The binder covers a surface of an archaeal TusA-family sulfurtransferase formed by helices, a neighbouring strand and a short loop. Methionine, phenylalanine, proline and leucine side chains lie there among charged groups.

Target sequence: MLRPIGEEDDGCVEKSPQRHAIMGGATKPAPTHRLNVLGFHCPVPVMKTKEALLGLNKGDVLEVLADDPETRFDMPMVLGRTHHRLLEMQEEHGELRFLIEVDP

Starting nanobody sequence: QVQLVESGGGLVQPGGSLRLSCAASGFSLSDHYMSWVRQAPGEGFEWVSSIFPDGRRLDGDSAKGRFTTSRDDAKNTLYLQMSNLQPEDTGVYYCATASFSSFGEREISWGQGTQVTVSS

A model of the two together, with the target as the first chain:
Amino acid sequence: MLRPIGEEDDGCVEKSPQRHAIMGGATKPAPTHRLNVLGFHCPVPVMKTKEALLGLNKGDVLEVLADDPETRFDMPMVLGRTHHRLLEMQEEHGELRFLIEVDP
Amino acid sequence: QVQLVESGGGLVQPGGSLRLSCAASGFSLSDHYMSWVRQAPGEGFEWVSSIFPDGRRLDGDSAKGRFTTSRDDAKNTLYLQMSNLQPEDTGVYYCATASFSSFGEREISWGQGTQVTVSS
């Protein structure tokens, strides 16, 4: 299930746009939606991502959270066959975070 | 038949530089998302850097500012230029590519790897 971003309050950091450190420079767009596929294994993370992207509009930005190590290869390969653009792939403590721009 | 062969690894002092090569055969690099991945002894795999068919690159945190992935389409060869190497960069470096069937079946092709050792 996709959820709009910007309503979450973690209490530990500034809630303003991630931006006050970013306001003055070119940066990646803020995500508009988030998909959590932690705990899923190949090919499920990429399949669920493709399904989510079908429900989004041009210009939306999907953040995907995954922890199957193979997704670091699978996600970019699958997206490379689409009009969507993988903006970022980050890996930290076994968690992968993808930032995908819909049909730019 | 798809084959990937890494080369260019070796022993280097901290602060040194190396350029790794990955010669591909059986497919065109310009049609595939290509990645460099590394494995330190006793650890899991770490994504280093990638390049898309259109030439755009994505770099992992370990690569930012120090490593540059590039591609020579005429030679069908992927490169990783590494600079300011540190002991933590020691490991086996692999180039890899993945493909999916129409039903989501994954196939990842790996090279045999090339050893990079950074030691004073």
């Amino acid at each position: 299930m996709l959820r709009p971003i910007g309503e979450e309050d973690d209490g530990c950091v500034e809630k303003s746009p991630q931006r006050h450190a970013i306001m003055g420079g070119a940066t990646k767009p803020a995500p508009t939606h988030r998909l959590n596929v932690l705990g899923f294994h190949c090919p499920v993370p990429v399949m669920k991502t493709k399904e989510a992207l079908l429900g989004l509009n041009k210009g939306d930005v999907l953040e995907v959270l995954a922890d199957d190590p193979e997704t670091r290869f699978d996600m970019p390969m699958v997206l490379g066959r689409t009009h969507h653009r993988l903006l970022e792939m980050q890996e930290e403590h076994g968690e992968l975070r993808f930032l995908i721009e819909v049909d730019p | 038949q798809v084959q990937l062969v890494e080369s260019g690894g070796g022993l280097v002092q901290p602060g040194g530089s190396l350029r790794l090569s990955c010669a591909a055969s059986g497919f065109s690099l310009s049609d595939h998302y290509m990645s460099w991945v590394r494995q330190a002894p006793g650890e899991g795999f770490e994504w280093v850097s990638s390049i898309f068919p259109d030439g755009r690159r994505l770099d992992g945190d370990s690569a930012k500012g120090r490593f540059t992935t590039s591609r020579d389409d005429a030679k069908n060869t992927l490169y990783l230029q590494m600079s300011n190497l540190q002991p933590e960069d020691t490991g086996v470096y692999y180039c890899a590519t993945a493909s999916f069937s129409s039903f989501g079946e994954r196939e990842i092709s790996w090279g045999q790897g090339t050893q990079v050792t950074v030691s004073s």

All structures and binding outcomes here come from computation, not experiment. Numbering is sequential along each chain rather than by an antibody scheme. Replaced residues always belong to the binder, whose binding loops are CDR1, CDR2 and CDR3. Each design is made from the baseline, the best design so far. Initially this is the starting nanobody, which has no reliable placement on the target.

## Design 1

Asparagine in place of Arg56 (CDR2) accompanies tyrosine in place of Ile108 (CDR3). Set against the baseline, this design is a weaker predicted binder. Neither molecule is placed securely enough to assign contacts.

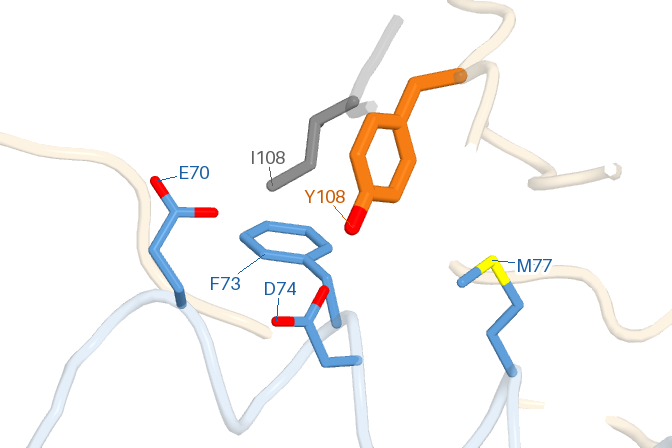
Tyrosine in place of Ile108, with target Phe73, Asp74 and Met77 (old side chain gray, new orange, target blue). Dashes in these pictures mark polar contacts in a single prediction; only those that persist from model to model count as bonds in the text.

## Design 2

CDR3 takes asparagine in place of Ser99 and leucine in place of Ile108. Predicted affinity is lower than the baseline's. Both replacements are chemically modest, and the uncertain geometry offers no explanation.

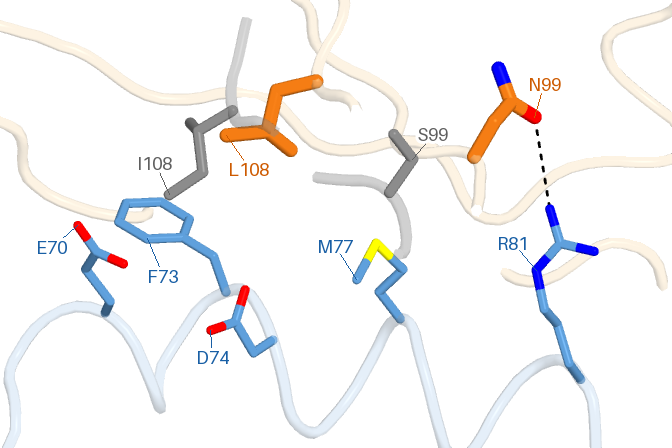
Leucine in place of Ile108 and asparagine in place of Ser99, with target Phe73, Met77 and Arg81.

## Design 3

This design has leucine in place of Tyr33 (CDR1) and serine in place of Leu58 (CDR2). Computationally, it binds less favorably than the baseline. Both side chains shrink, but their partners are unknown.

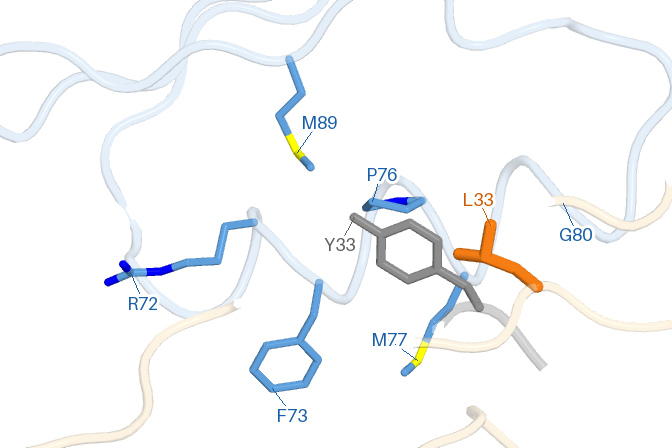
Leucine in place of Tyr33, with target Pro76, Met77 and Gly80.

## Design 4

The replacements are histidine in place of Tyr33, aspartate in place of Ser35, glycine in place of Ala96 and leucine in place of Gly104. The modelled grip on the target loosens. No single replacement can be blamed.

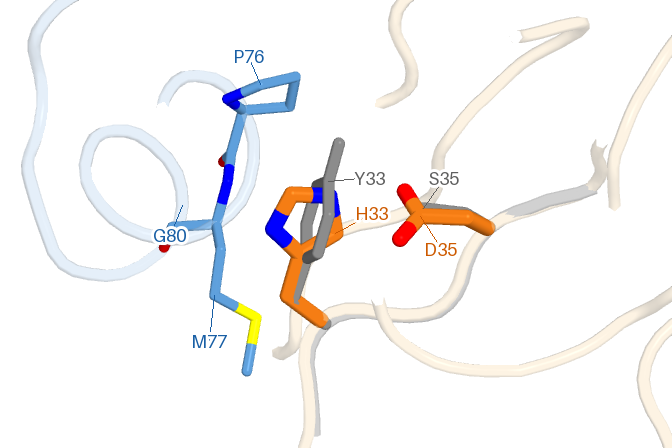
Histidine in place of Tyr33 and aspartate in place of Ser35, with target Pro76, Met77 and Gly80.

## Design 5

Aspartate in place of Phe52 joins threonine in place of Arg106. This design is expected to bind more weakly than the baseline. It loses a ring and becomes more negative, without settling into a dependable orientation.

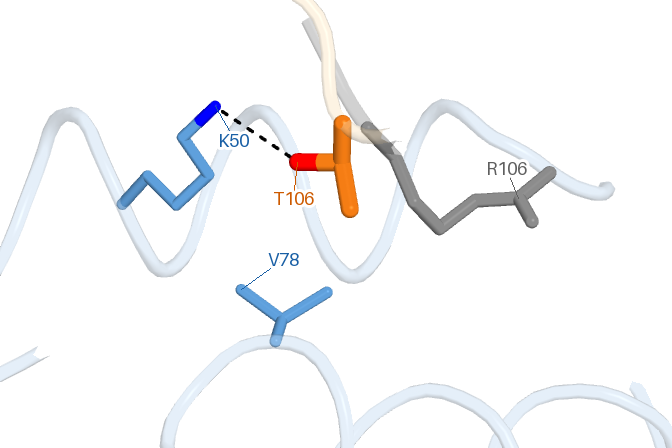
Threonine in place of Arg106, with target Lys50 and Val78.

## Design 6

The binder receives valine in place of Tyr33, lysine in place of Ser35, isoleucine in place of Arg56 and methionine in place of Ser99. For predicted binding, the combination is detrimental. Its contacts remain undefined.

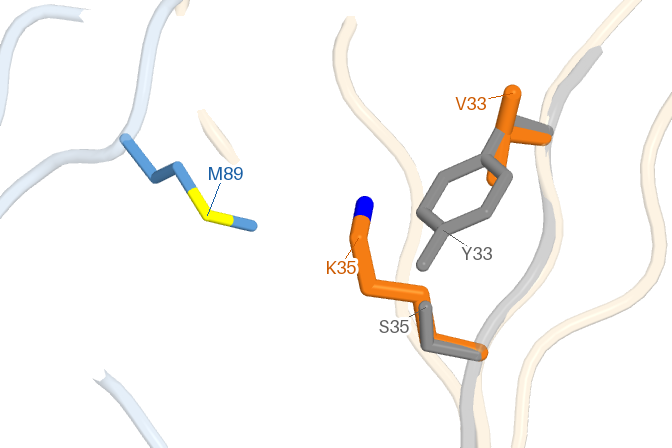
Valine in place of Tyr33 and lysine in place of Ser35, with target Met89.

## Design 7

Lysine in place of Leu58 comes with tyrosine in place of Ala96, glycine in place of Ser99 and serine in place of Arg106. The result is a weaker predicted binder than the baseline, again without a trustworthy placement.

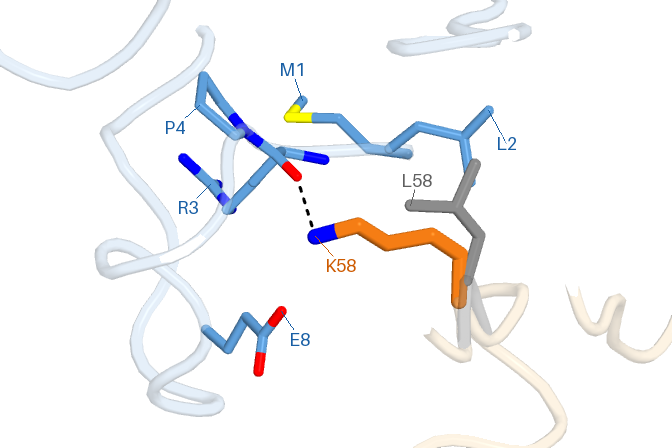
Lysine in place of Leu58, with target Leu2, Arg3 and Glu8.

## Design 8

Aspartate in place of Tyr33 is paired with methionine in place of Ala96. Computed affinity falls below the baseline's. The model is too uncertain to show why.

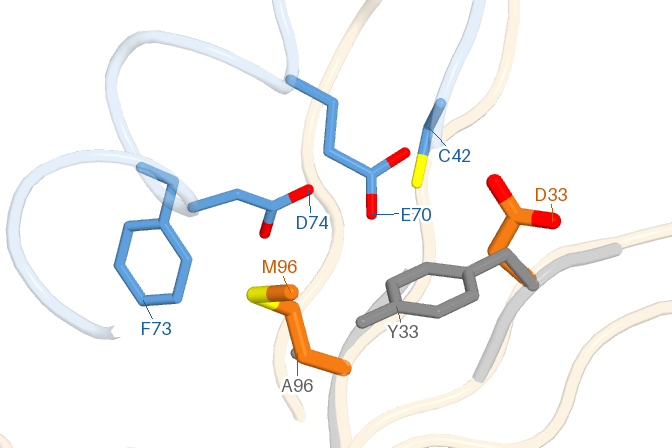
Aspartate in place of Tyr33 and methionine in place of Ala96, with target Glu70, Phe73 and Asp74.

## Design 9

This design carries leucine in place of Tyr33, methionine in place of Phe52 and alanine in place of both Ser99 and Ile108. In the calculation, it binds less favorably than the baseline. Trimming these side chains yields no defined interface.

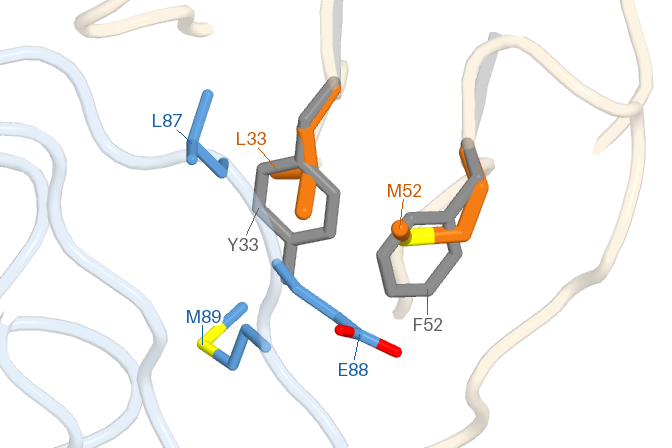
Leucine in place of Tyr33 and methionine in place of Phe52, with target Leu87, Glu88 and Met89.

## Design 10

Aspartate in place of Ser35 accompanies tyrosine in place of Arg106. The predicted grip loosens, and the orientation stays unresolved. The starting nanobody remains the baseline.

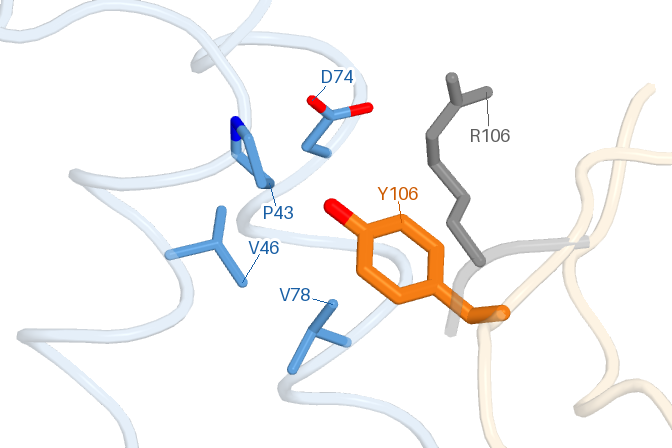
Tyrosine in place of Arg106, with target Pro43, Val46 and Asp74.

## Design 11

CDR1 takes phenylalanine in place of Leu29, tyrosine in place of His32 and proline in place of Tyr33, while CDR3 takes leucine in place of Ala96. This design is predicted to bind more tightly and becomes the baseline.

A well-defined interface appears. Binder Tyr32 hydrogen-bonds to target Arg81 and lies against it. Binder Pro33 nestles against target Met77, Gly80 and Arg81, and binder Leu96 also meets that methionine. Binder Phe29 makes no consistent contact. The compact, rigid proline may let CDR1 approach the helix where glycine leaves room, although no replacement is tested alone.

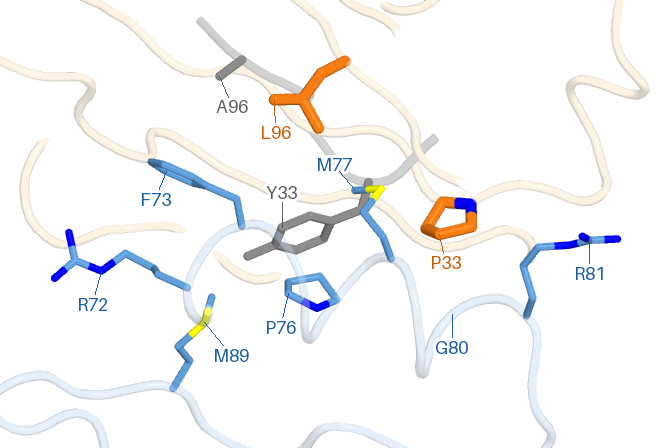
Proline in place of Tyr33 and leucine in place of Ala96, with target Met77, Gly80 and Arg81.

## Design 12

Alanine in place of Tyr32, the partner of target Arg81, joins aspartate in place of Ser50, which touches target Pro76. For predicted binding, the pair is strongly detrimental. The defined placement is lost, plausibly because alanine cannot supply the tyrosine's hydrogen bond and packing, or because burying a charge beside proline is costly.

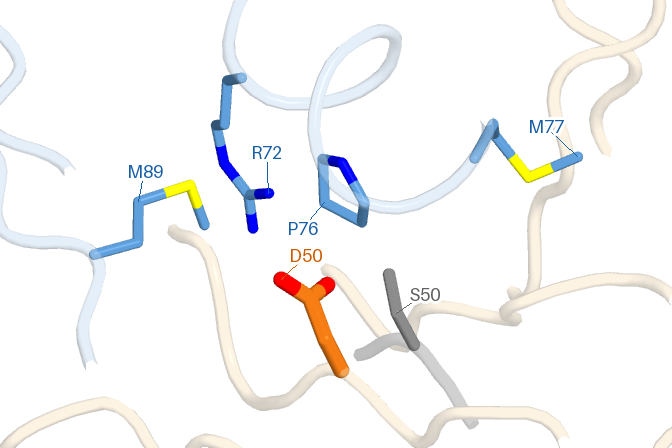
Aspartate in place of Ser50, with target Arg72, Pro76 and Met77.

## Design 13

This design has proline in place of Leu58, which rests on target Leu86, and threonine in place of Ser101, which lacks a regular partner. It is a far weaker predicted binder than the baseline, with no assignable contacts. Proline may remove hydrophobic packing and distort the CDR2 backbone, though the threonine could contribute.

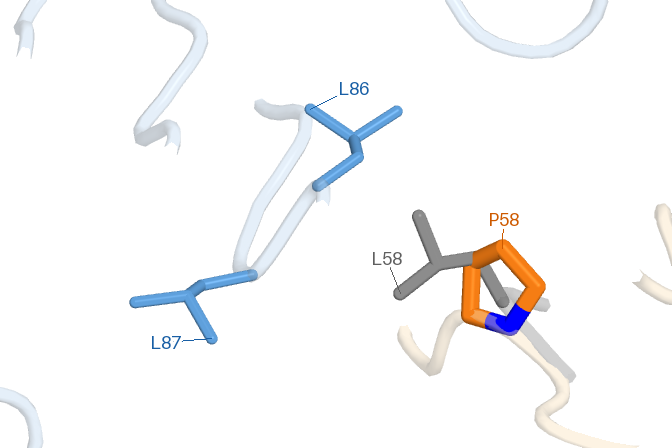
Proline in place of Leu58, with target Leu86 and Leu87.

## Design 14

The replacements are arginine in place of both Tyr32 and Leu96, asparagine in place of Asp54 and phenylalanine in place of Leu58. Binder Tyr32, Leu96 and Leu58 touch target Arg81, Met77 and Leu86 respectively, while the aspartate has no stable contact. Predicted affinity is far lower, and the placement becomes unreliable. Positive charges facing an arginine and a nonpolar methionine are a possible cause.

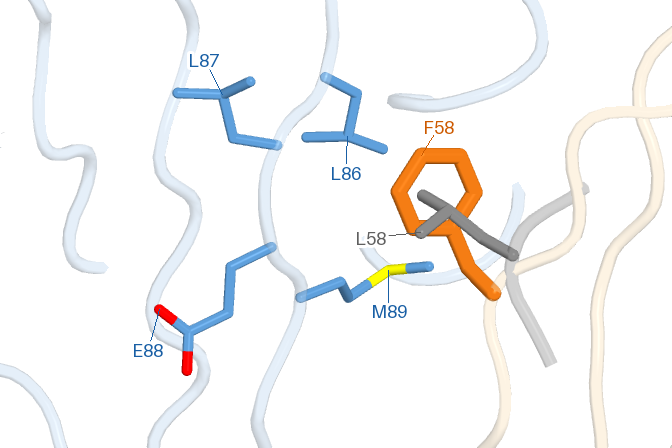
Phenylalanine in place of Leu58, with target Leu86, Leu87 and Met89.

## Design 15

Tyrosine in place of Pro33 and alanine in place of Leu96 restore two starting residues. Both outgoing side chains touch target Met77, and the proline also meets target Gly80 and Arg81. Computationally, binding is much less favorable than the baseline's, with no secure orientation. Binder Phe29 and Tyr32 therefore appear insufficient without the proline, the leucine or both.

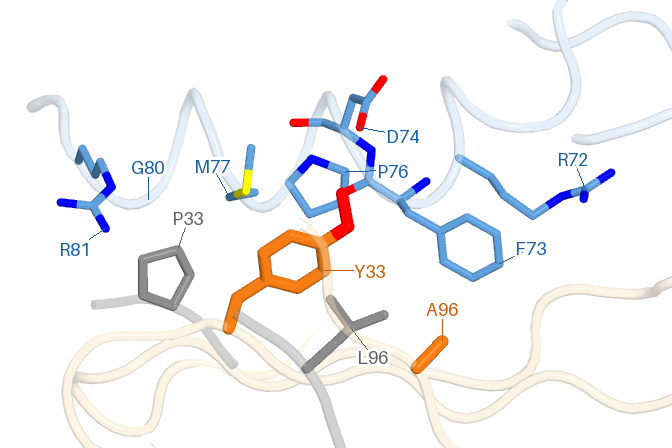
Tyrosine in place of Pro33 and alanine in place of Leu96, with target Met77, Gly80 and Arg81.

## Design 16

Tyrosine in place of Pro33 now comes with tryptophan in place of both Phe52 and Phe100, and leucine in place of Phe103. Besides the proline's helix contacts, binder Phe52 touches target Pro76, Gly80 and Leu86, and binder Phe100 touches target Val46, Asp74 and Val78. Binder Phe103 has no regular partner.

The modelled grip loosens sharply, leaving no defined interface. Larger rings at binder positions 33 and 52 may not fit around target Gly80.

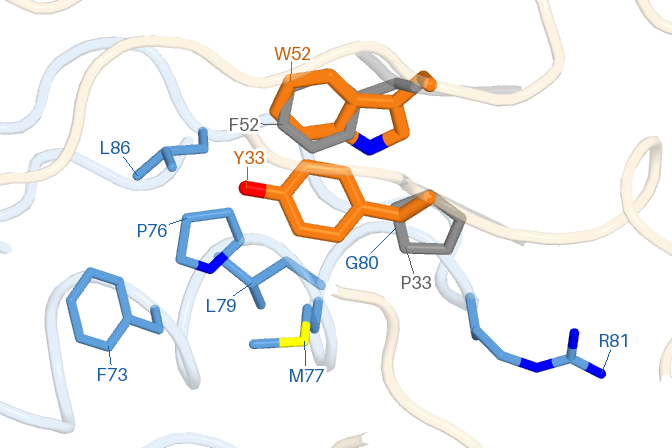
Tyrosine in place of Pro33 and tryptophan in place of Phe52, with target Pro76, Gly80 and Leu86.

## Design 17

Threonine in place of Arg57, which has no lasting contact, accompanies glutamine in place of Gly104, which grazes target Pro43 and Met47. This design is expected to bind far more tightly and becomes the baseline.

Neither new residue engages the target consistently, but binder Phe103 now lies against target Met47 and Lys50. The benefit may be indirect, through a reshaped CDR3 or less positive charge near an arginine-bearing surface.

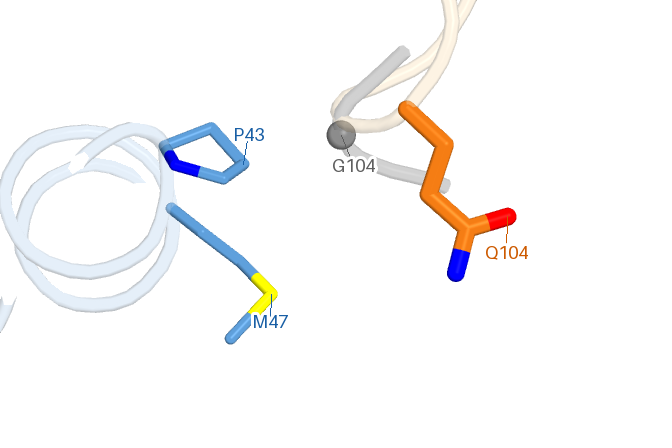
Glutamine in place of Gly104, with target Pro43 and Met47.

## Design 18

CDR3 takes glutamate in place of Phe100, which now touches target Asp74, Met77 and Val78, and serine in place of Phe103, which touches target Met47 and Lys50. For predicted binding, the pair is beneficial, and it is carried forward.

Neither new side chain holds a contact. Instead, binder Glu105 forms a salt bridge with target Lys50, binder Arg106 meets target Pro43, and binder Ile108 meets target Phe73. The binder also gives up Asp31's backbone hydrogen bond to target Arg81, Leu96's packing against target Met77 and Arg106's salt bridge with target Glu70. CDR3 seems to resettle, but this exchange does not clearly explain the gain.

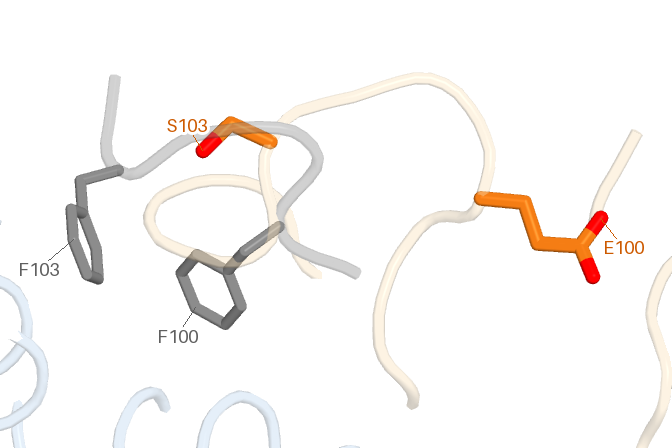
Serine in place of Phe103 and glutamate in place of Phe100, with no target residue near enough to draw.

## Design 19

The binder receives methionine in place of Ser35, valine in place of Phe52, proline in place of Leu96 and glutamate in place of Gln104. The phenylalanine sits against target Pro76, Gly80 and Leu86. The serine only brushes target Pro76 and Met77, the leucine skims target Phe73 and Met77, and the glutamine has no fixed partner.

Set against the baseline, this is a far weaker predicted binder, and its placement is uncertain. Losing the aromatic ring or straining the base of CDR3 with proline could be responsible.

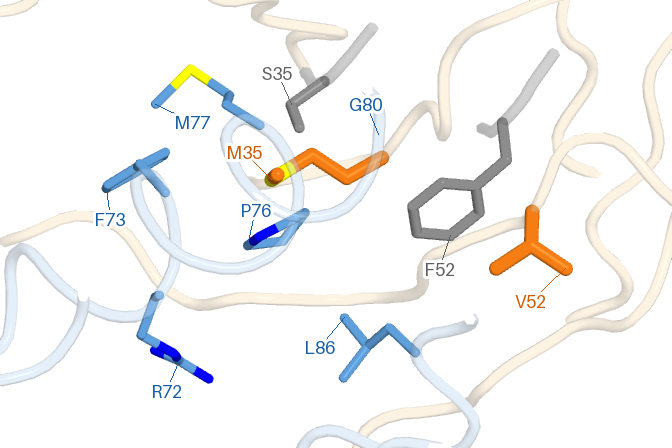
Valine in place of Phe52 and methionine in place of Ser35, with target Pro76, Met77, Gly80 and Leu86.

## What the predictions favor

Design 18 is the best overall, with far stronger predicted binding than the start. It combines binder Phe29, Tyr32, Pro33, Thr57, Leu96, Glu100, Ser103 and Gln104.

Final sequence: QVQLVESGGGLVQPGGSLRLSCAASGFSFSDYPMSWVRQAPGEGFEWVSSIFPDGRTLDGDSAKGRFTTSRDDAKNTLYLQMSNLQPEDTGVYYCLTASESSSQEREISWGQGTQVTVSS

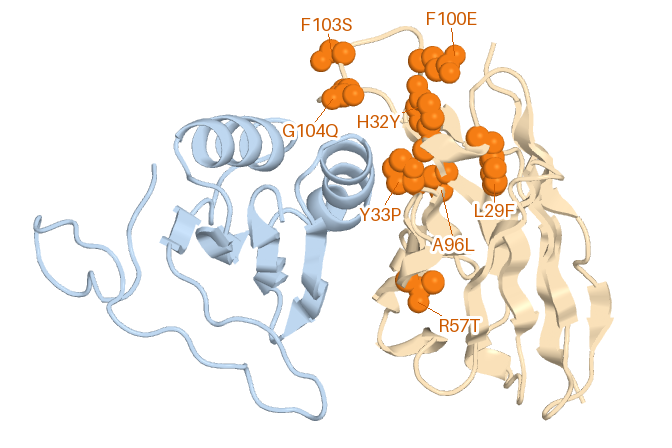
The final complex, with the target pale blue, the binder pale orange and side chains that differ from the start as orange spheres.

The predictions favor close, mostly nonpolar packing on the target helix from Phe73 to Arg81. On the binder, this means a hydrogen-bonding aromatic at position 32, a compact proline at 33 and phenylalanine at 52, with leucine at 58 covering target Leu86 and Leu87 on the strand.

Other contacts complete the modelled interface. Binder Ala98 and Ile108 meet target Met77, while nanobody framework residues Val37 and Phe45 cover target Phe73, and framework Trp47 meets target Met89. At the edges, binder Arg56 hydrogen-bonds to the backbone of target Leu86 despite nearby target Arg85, binder Glu105 pairs with target Lys50, and binder Arg106 rests on target Cys42 and Pro43. Aromatic rings at binder positions 100 and 103 appear dispensable.

The predictions disfavor designs with alanine or arginine at binder position 32, tyrosine at 33, tryptophan or valine at 52, proline or phenylalanine at 58, or charges at 50 and 96 facing the nonpolar patch. Because every replacement is tested alongside others, these preferences remain inferences.